Learning what a DUF985 protein wants from a small binder

The target is a DUF985 domain-containing protein from Actinomycetes, a family named for a domain of unknown function. The sequence shown may be just one domain of it.

Target sequence: MTNPTAASGAANAADAADAADDTRPATAQLLNLEAHPEGGWFRRTWAGTSPVETPNGARPSATCIHYLLVPGEHSDWHVVANDEIWMWHGPGTLELSLGGSGDLPDAENVQRFVLGPDLANGHVAQVVVPAGVWQAGRLTADSEVLVSCFVSPGFDFADWRLVN

The site combines greasy and charged surface. Pro37, Phe42, Phe157 and Trp160 of the target offer nonpolar and aromatic contacts, with Glu34, Arg43 and Arg44 close by. Beside them runs a target strand, Trp160 to Asn164, whose backbone can pair with a strand from a partner.

The binder is an 83-residue miniprotein.

Starting sequence: SEEERLARQLLRALKKAAKELEEAAKDDDDLREEWENGKLKLWLLTIKSGENYEFTFVYKTKDGRFIRINKTFRRGDDDDDDR

This is the structural model for those sequences.
Amino acid sequence: MTNPTAASGAANAADAADAADDTRPATAQLLNLEAHPEGGWFRRTWAGTSPVETPNGARPSATCIHYLLVPGEHSDWHVVANDEIWMWHGPGTLELSLGGSGDLPDAENVQRFVLGPDLANGHVAQVVVPAGVWQAGRLTADSEVLVSCFVSPGFDFADWRLVN
Amino acid sequence: SEEERLARQLLRALKKAAKELEEAAKDDDDLREEWENGKLKLWLLTIKSGENYEFTFVYKTKDGRFIRINKTFRRGDDDDDDR
């Protein structure tokens, strides 16, 4: 019973085996993202250090995440009690749907934005989702999209609801 | 981070809630049909109560029944993997 090679080869074999077990999309592996309950992949990249009081308790002043959708995924309808900004990084395009402020997303009153590079034809680089407004995201083509999602006051799951 | 740990706990709670629903569906033909066809609507409510989070999963069937499954996790629960 022999390790695949010398000591350095054993480390390489272990790394290769670990890589073979990682089933995350390539970009999620590169950025070390985890699955998000609403769909897609995320990691908190920053939180403001000056806490603010909210009706639901203290929060960071703001928070930011990487958020990734790859083909076959979408961001389910969800709502956050604080303002959120989606900031587009590409390479694909993403449609963000806003479904009003009711108890459920309002299929009769959906406002849509396309995050993407074609500013001349109505794409936008950022979308502000006001506090309490239902939101959902989908890819408009067979290409992944990375965004930053900024929430102020900072995100906490106690401020978040999901409808599937 | 705390957010990422909570997301992992929530994903595990989602899987556990789905398993409980699947078990309930074994004895309920109407529920099983809706479950297998992806017709059940899920409402997920996260409630923070001091050091605990309570996740309430609500499934509404086409015939108007509500199925509620609650999962509670301690805030900052030490499920970290240390790598």

Its first helix sets Ala7, Leu10 and Leu11 against the target's nonpolar patch, while Glu3 forms a salt bridge with the target's Arg44 and Arg8 another with the target's Glu34. Its first strand runs beside the target strand, where the backbone of Leu42 hydrogen-bonds with the backbone of the target's Asn164. Every structure and every binding effect described here was calculated, not measured in a laboratory. Each design below is compared with the parent sequence, meaning the best one so far.

What happens with methionine in place of Leu45, in the binder's first strand?

Result: Predicted affinity is far lower, and the parent sequence stays. Leu45 makes only slight contact with the target's Arg161, yet with methionine the model finds no dependable bound arrangement. Both side chains are nonpolar and similar in size, so the contacts do not explain so large a drop.

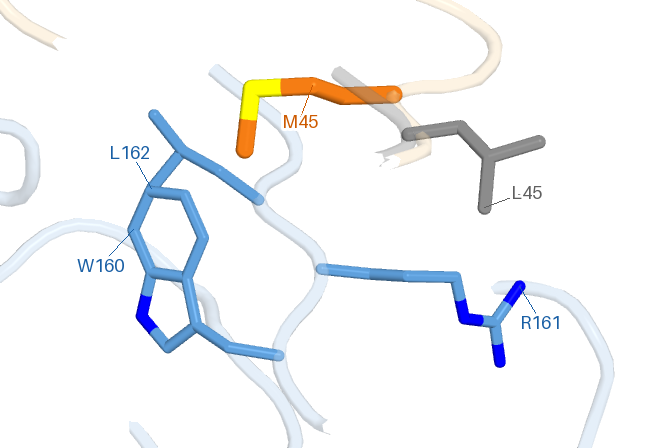
Close-up of methionine in place of the binder's Leu45, with the old side chain in gray, the new one in orange and the target's Trp160, Arg161 and Leu162 in blue. Each close-up shows one of several predicted models, with close polar atoms joined by dashes; a bond that most other predictions lack is treated as absent in the text.

Can the same strand take histidine in place of Lys41?

Result: This replacement is predicted to impair binding severely, so it is dropped. Lys41 only grazes the target's Asn164, and the histidine version has no reliable pose. So slight a contact gives no clear reason for the loss.

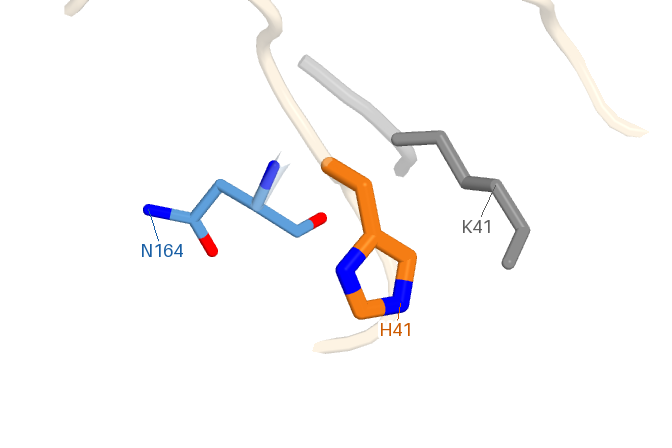
Close-up of histidine in place of the binder's Lys41, near the target's Asn164.

The next design makes two replacements in the strand: phenylalanine in place of Trp43 and methionine in place of Leu44. Does the pair help?

Result: No; predicted affinity falls a long way, and the parent sequence is kept. Trp43 rests against the target's Leu104, while Leu44 lightly touches the target's Arg161 and Leu162. Neither contact can be traced in the new design, which lacks a trustworthy pose. Phenylalanine is smaller than tryptophan and may fill less space beside Leu104, but the two changes cannot be separated.

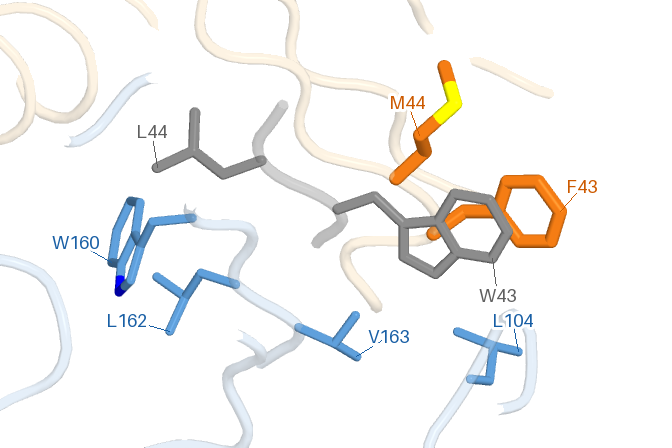
Close-up of phenylalanine in place of Trp43 and methionine in place of Leu44 on the binder, with the target's Leu104, Trp160, Leu162 and Val163.

What if Leu44 alone changes, with phenylalanine in its place?

Result: Binding is again predicted to be much weaker, and the replacement is not carried forward. Leu44 has only light contact with the target's Arg161 and Leu162, and the model cannot place the phenylalanine version with confidence. The likely problem is size, since a bulky aromatic ring may not fit where the two strands meet.

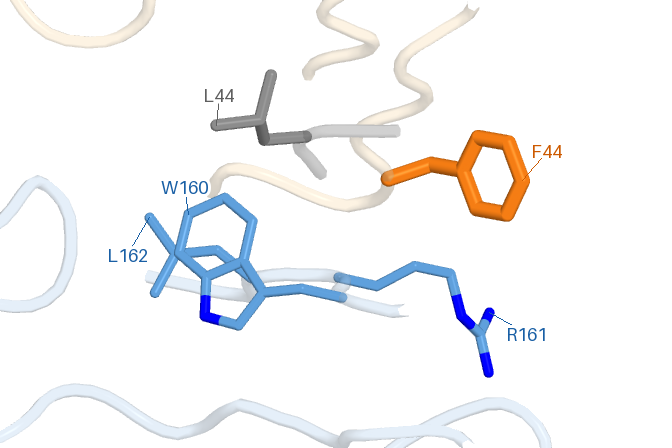
Close-up of phenylalanine in place of the binder's Leu44, near the target's Trp160, Arg161 and Leu162.

Now one change in the helix joins one in the strand: aspartate in place of Glu4, and phenylalanine in place of Leu42. How does the design fare?

Result: Far worse by prediction, so the parent sequence stands. Glu4 touches the target's Phe42 and Arg43, and its side chain hydrogen-bonds to the backbone of the target's Arg44, although the target's Glu34 sits nearby with the same charge. Leu42 lies against the target's Asn164 and pairs with it through backbone. No confident arrangement survives. Aspartate keeps the charge but is shorter, so it may not reach as far; the phenylalanine could equally be at fault.

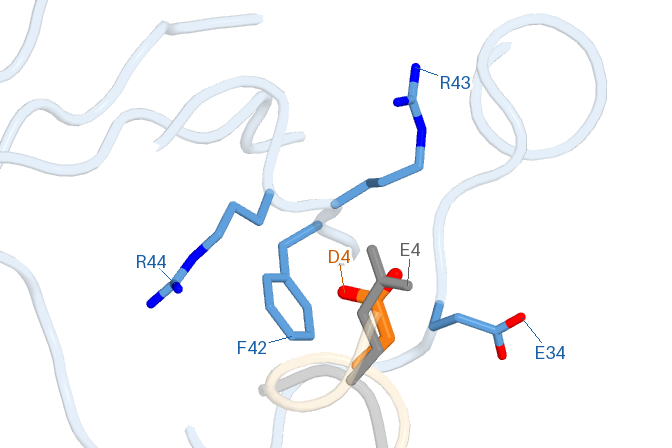
Close-up of aspartate in place of the binder's Glu4, with the target's Glu34, Phe42, Arg43 and Arg44.

Two helix positions come next, with methionine in place of Leu6 and glutamate in place of Arg8. Does the site accept them?

Result: The design is predicted to bind far less well, and neither replacement is kept. Leu6 presses against the target's Phe157, and Arg8 forms a salt bridge with the target's Glu34. The new version has no dependable pose. Glutamate at position 8 would put negative charge near negative charge, a probable cause, though methionine's share is unknown.

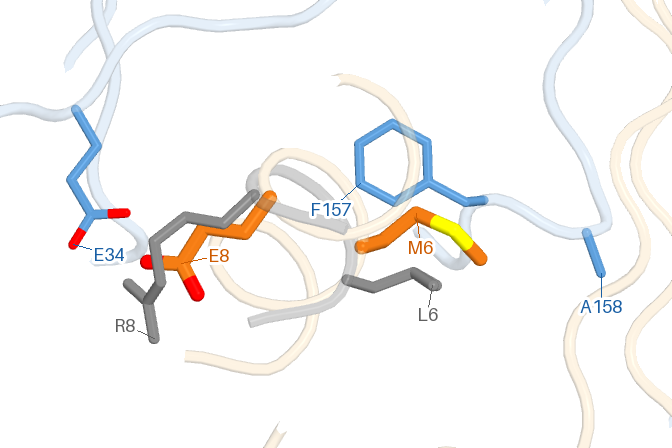
Close-up of glutamate in place of Arg8 and methionine in place of Leu6 on the binder, near the target's Glu34, Phe157 and Ala158.

What about valine in place of Leu6, together with isoleucine in place of Leu44?

Result: Predicted affinity is higher, and both replacements enter the parent sequence. Val6 keeps the contact with the target's Phe157. At position 44, light contact with the target's Arg161 and Leu162 gives way to packing against the target's Val163, and the whole binder shifts. Isoleucine's compact, nonpolar shape may suit the strand, but the gain belongs to the pair.

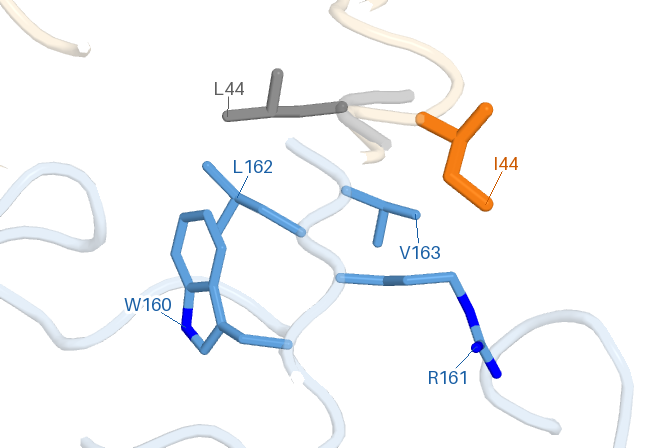
Close-up of isoleucine in place of the binder's Leu44, with the target's Trp160, Arg161, Leu162 and Val163.

On this new parent, does valine in place of Thr46 work?

Result: It is predicted to impair binding badly, and the threonine stays. Thr46, also in the first strand, sits against the target's Arg161. With valine the model loses its confident pose. Valine has no polar group to offer beside a charged arginine, which may contribute.

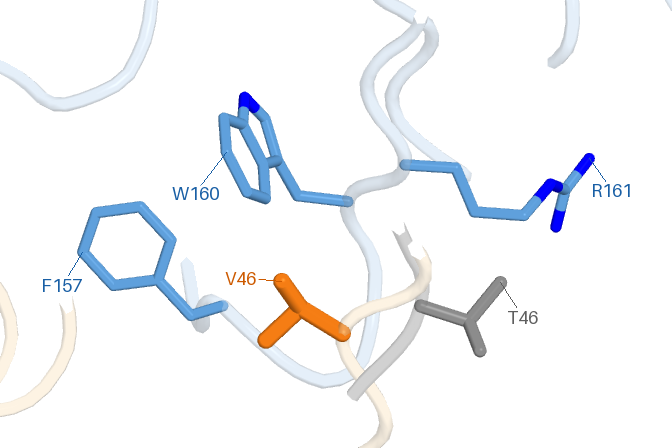
Close-up of valine in place of the binder's Thr46, near the target's Phe157, Trp160 and Arg161.

Does that valine fare differently when phenylalanine in place of Leu40 comes with it?

Result: There is no rescue; predicted affinity is still far below the parent's, and both changes are discarded. Leu40 lies in the loop before the strand and has no steady contact with the target, while Thr46 still rests on the target's Arg161. Valine alone had already failed on this parent, so the design says little about phenylalanine at position 40.

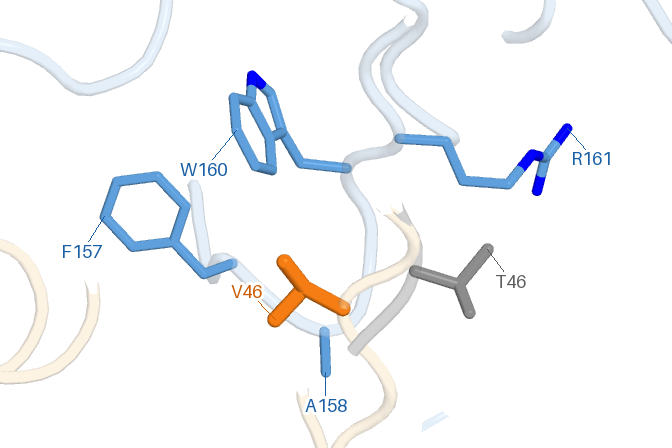
Close-up of valine in place of the binder's Thr46, with the target's Phe157, Ala158, Trp160 and Arg161.

Two nonpolar strand residues now turn polar: glutamate in place of Leu45 and threonine in place of Ile47. Can the interface afford that?

Result: It can. The design is predicted to improve binding, and both replacements are carried forward. Leu45 had packed on the target's Trp160 and Leu162 and paired with Leu162 through backbone; Glu45 instead lies against the target's Arg161, where opposite charges plausibly suit each other. Ile47 had touched the target's Phe157, Ala158 and Trp160, whereas Thr47 has no steady contact. As the pose shifts, the binder's Trp43 gains the target's Val163, and Ile44 trades Val163 for Trp160 and a backbone hydrogen bond with Leu162. The two replacements share the credit.

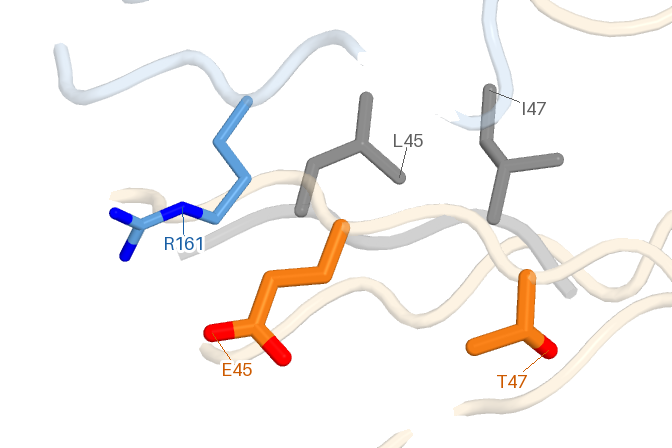
Close-up of glutamate in place of Leu45 and threonine in place of Ile47 on the binder, near the target's Arg161.

Would methionine in place of Arg8, with phenylalanine in place of Ile44, build on this?

Result: Predicted affinity drops steeply, and the parent sequence is unchanged. Arg8 holds its salt bridge with the target's Glu34; Ile44 packs on the target's Trp160 and Leu162 and pairs with Leu162 through backbone. The new design has no reliable pose. Methionine cannot supply arginine's charge, and phenylalanine is much bulkier than isoleucine, so either could be responsible.

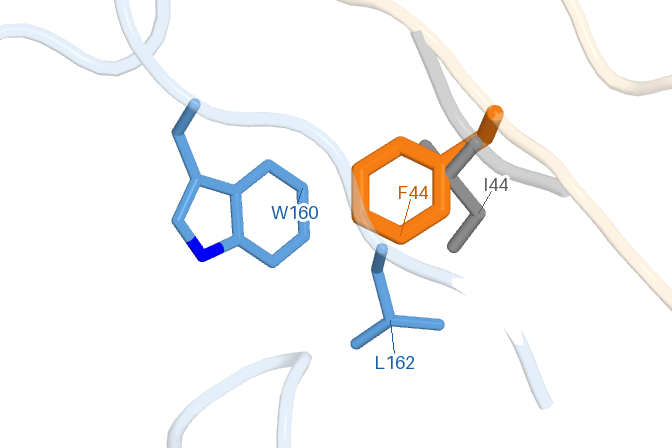
Close-up of phenylalanine in place of the binder's Ile44, near the target's Trp160 and Leu162.

Valine in place of Thr46 returns, now on a parent with Glu45 and Thr47. Is the answer the same?

Result: This time predicted affinity is higher, and the valine is kept. Thr46 touches only the target's Phe157 in this pose; Val46 reaches Phe157, Ala158 and Trp160. A nonpolar side chain probably suits these nonpolar and aromatic neighbors. In the earlier pose the same position faced Arg161, so the surroundings appear to decide the outcome.

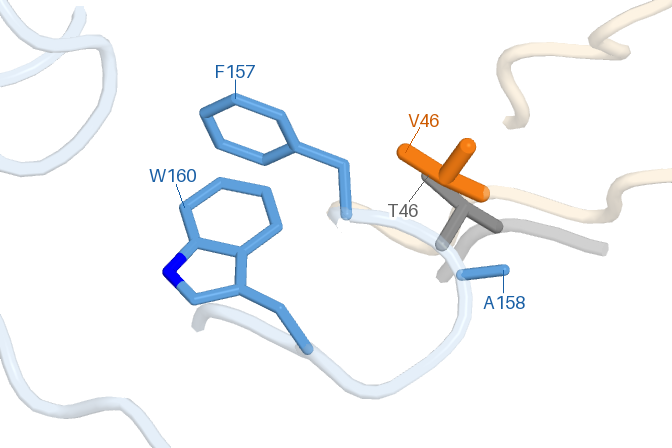
Close-up of valine in place of the binder's Thr46, with the target's Phe157, Ala158 and Trp160.

What follows from glutamine in place of Lys48, near the end of the first strand, and lysine in place of Arg65, in the third?

Result: Predicted affinity is about level with the parent's, and neither replacement is adopted. Lys48 forms a salt bridge with the target's Asp156 but also sits near the like-charged Arg59. Gln48 only brushes Arg59 and Ala158. Losing an attraction and a repulsion together may roughly balance. Position 65 has no steady target contact before or after.

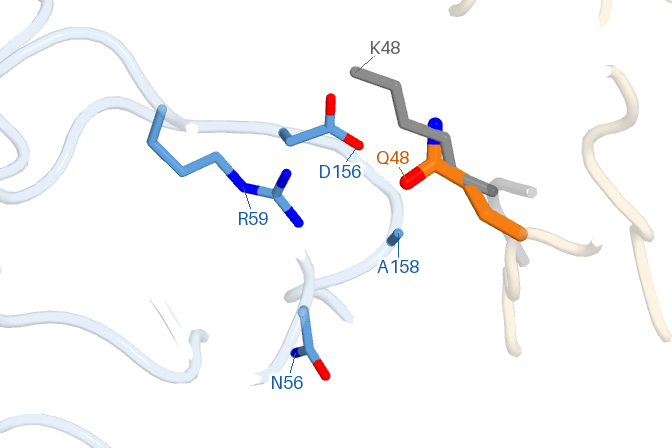
Close-up of glutamine in place of the binder's Lys48, with the target's Asn56, Arg59, Asp156 and Ala158.

How does the design respond to isoleucine in place of Leu10, in the helix, and phenylalanine in place of Trp43, in the strand?

Result: Binding is predicted to be much weaker, and the parent sequence remains. Leu10 packs on the target's Pro37, Phe157 and Trp160, while Trp43 covers the target's Leu104 and Val163. The model gives no confident pose for the pair. The smaller ring at position 43 may leave space unfilled, but this design cannot say which change does the damage.

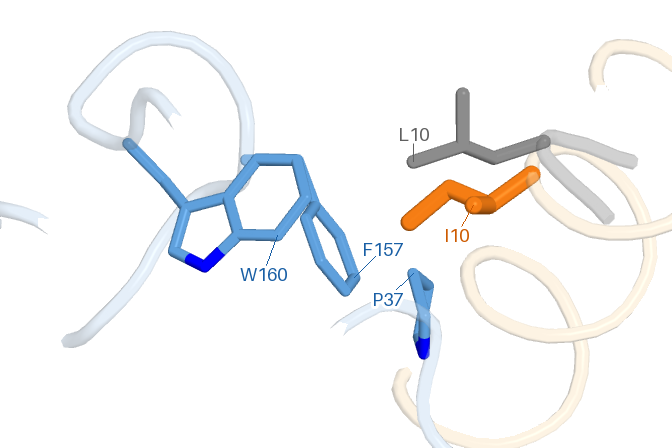
Close-up of isoleucine in place of the binder's Leu10, near the target's Pro37, Phe157 and Trp160.

Does lysine in place of Arg5, in the first helix, make a difference?

Result: Hardly any; predicted affinity is essentially unchanged, and the arginine stays. Neither side chain has a steady contact with the target, and both carry a positive charge, so a near-neutral outcome is unsurprising.

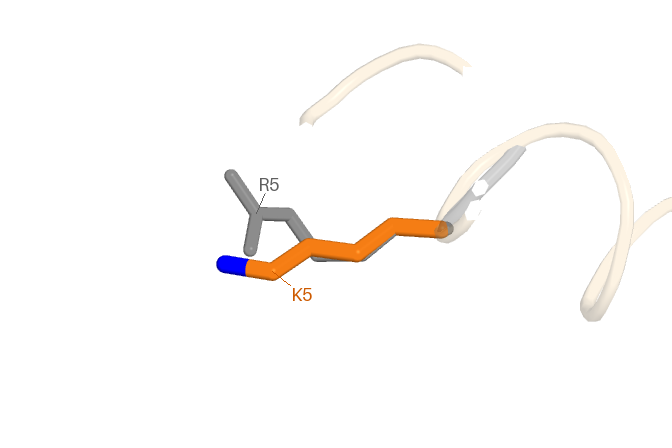
Close-up of lysine in place of the binder's Arg5, with no target residue close enough to be drawn.

Finally, what if isoleucine in place of Leu10 comes with proline in place of Asp29, in the second helix?

Result: The prediction barely moves, and the parent sequence is retained. Ile10 still packs on the target's Pro37 and Phe157 but loses Trp160. Position 29 has no steady contact with either residue. Isoleucine is nonpolar like leucine, which may be why the change is tolerated here.

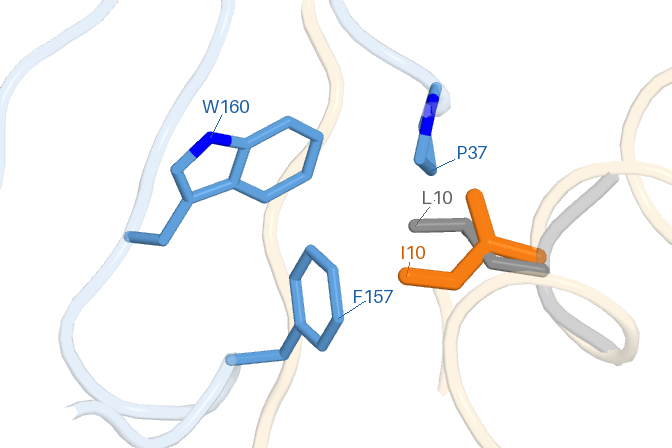
Close-up of isoleucine in place of the binder's Leu10, with the target's Pro37, Phe157 and Trp160.

The best design overall is therefore the parent that gained Val46. It carries Val6, Ile44, Glu45, Val46 and Thr47, and its predicted affinity is far higher than the starting sequence's.

Final sequence: SEEERVARQLLRALKKAAKELEEAAKDDDDLREEWENGKLKLWIEVTKSGENYEFTFVYKTKDGRFIRINKTFRRGDDDDDDR

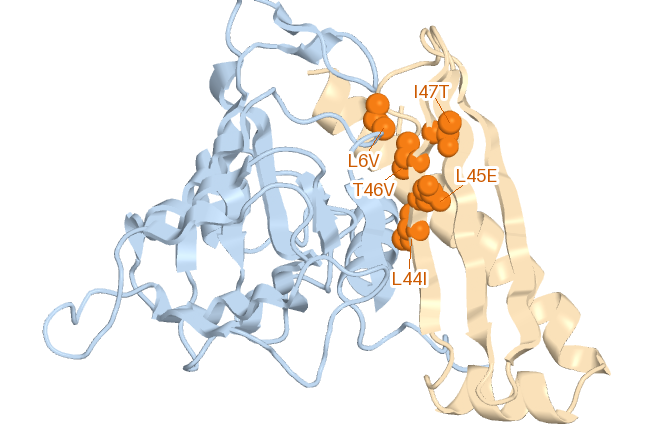
The whole final complex, with the target in pale blue, the binder in pale orange and the side chains that differ from the start as orange spheres.

What does this target want from a binder? The predictions favor a helix with a nonpolar face, where Val6, Ala7, Leu10 and Leu11 cover the target's Pro37, Phe42 and Phe157. Position 10 seems to accept leucine or isoleucine. Charges at the helix's edge should match their partners: Glu3 with the target's Arg44, and Arg8 with the target's Glu34. Both designs that removed the positive charge at position 8 did far worse, though each carried a second change. Glu4 is best left alone, with the same caution.

In the strand, the predictions favor isoleucine at position 44, glutamate at 45 beside the target's Arg161, and valine at 46 against Phe157, Ala158 and Trp160. The first two came with partner changes, and valine helped only once the pose had shifted. Keep Trp43 over the target's Leu104 and Val163, since both designs with phenylalanine there fell sharply, again in company. Avoid phenylalanine at position 44, which failed alone and in a pair. Positions 5, 29 and 65, which have no steady target contact, offer little to gain from the changes tried. Above all, retest a failed replacement when the pose changes, because its neighbors may have changed too.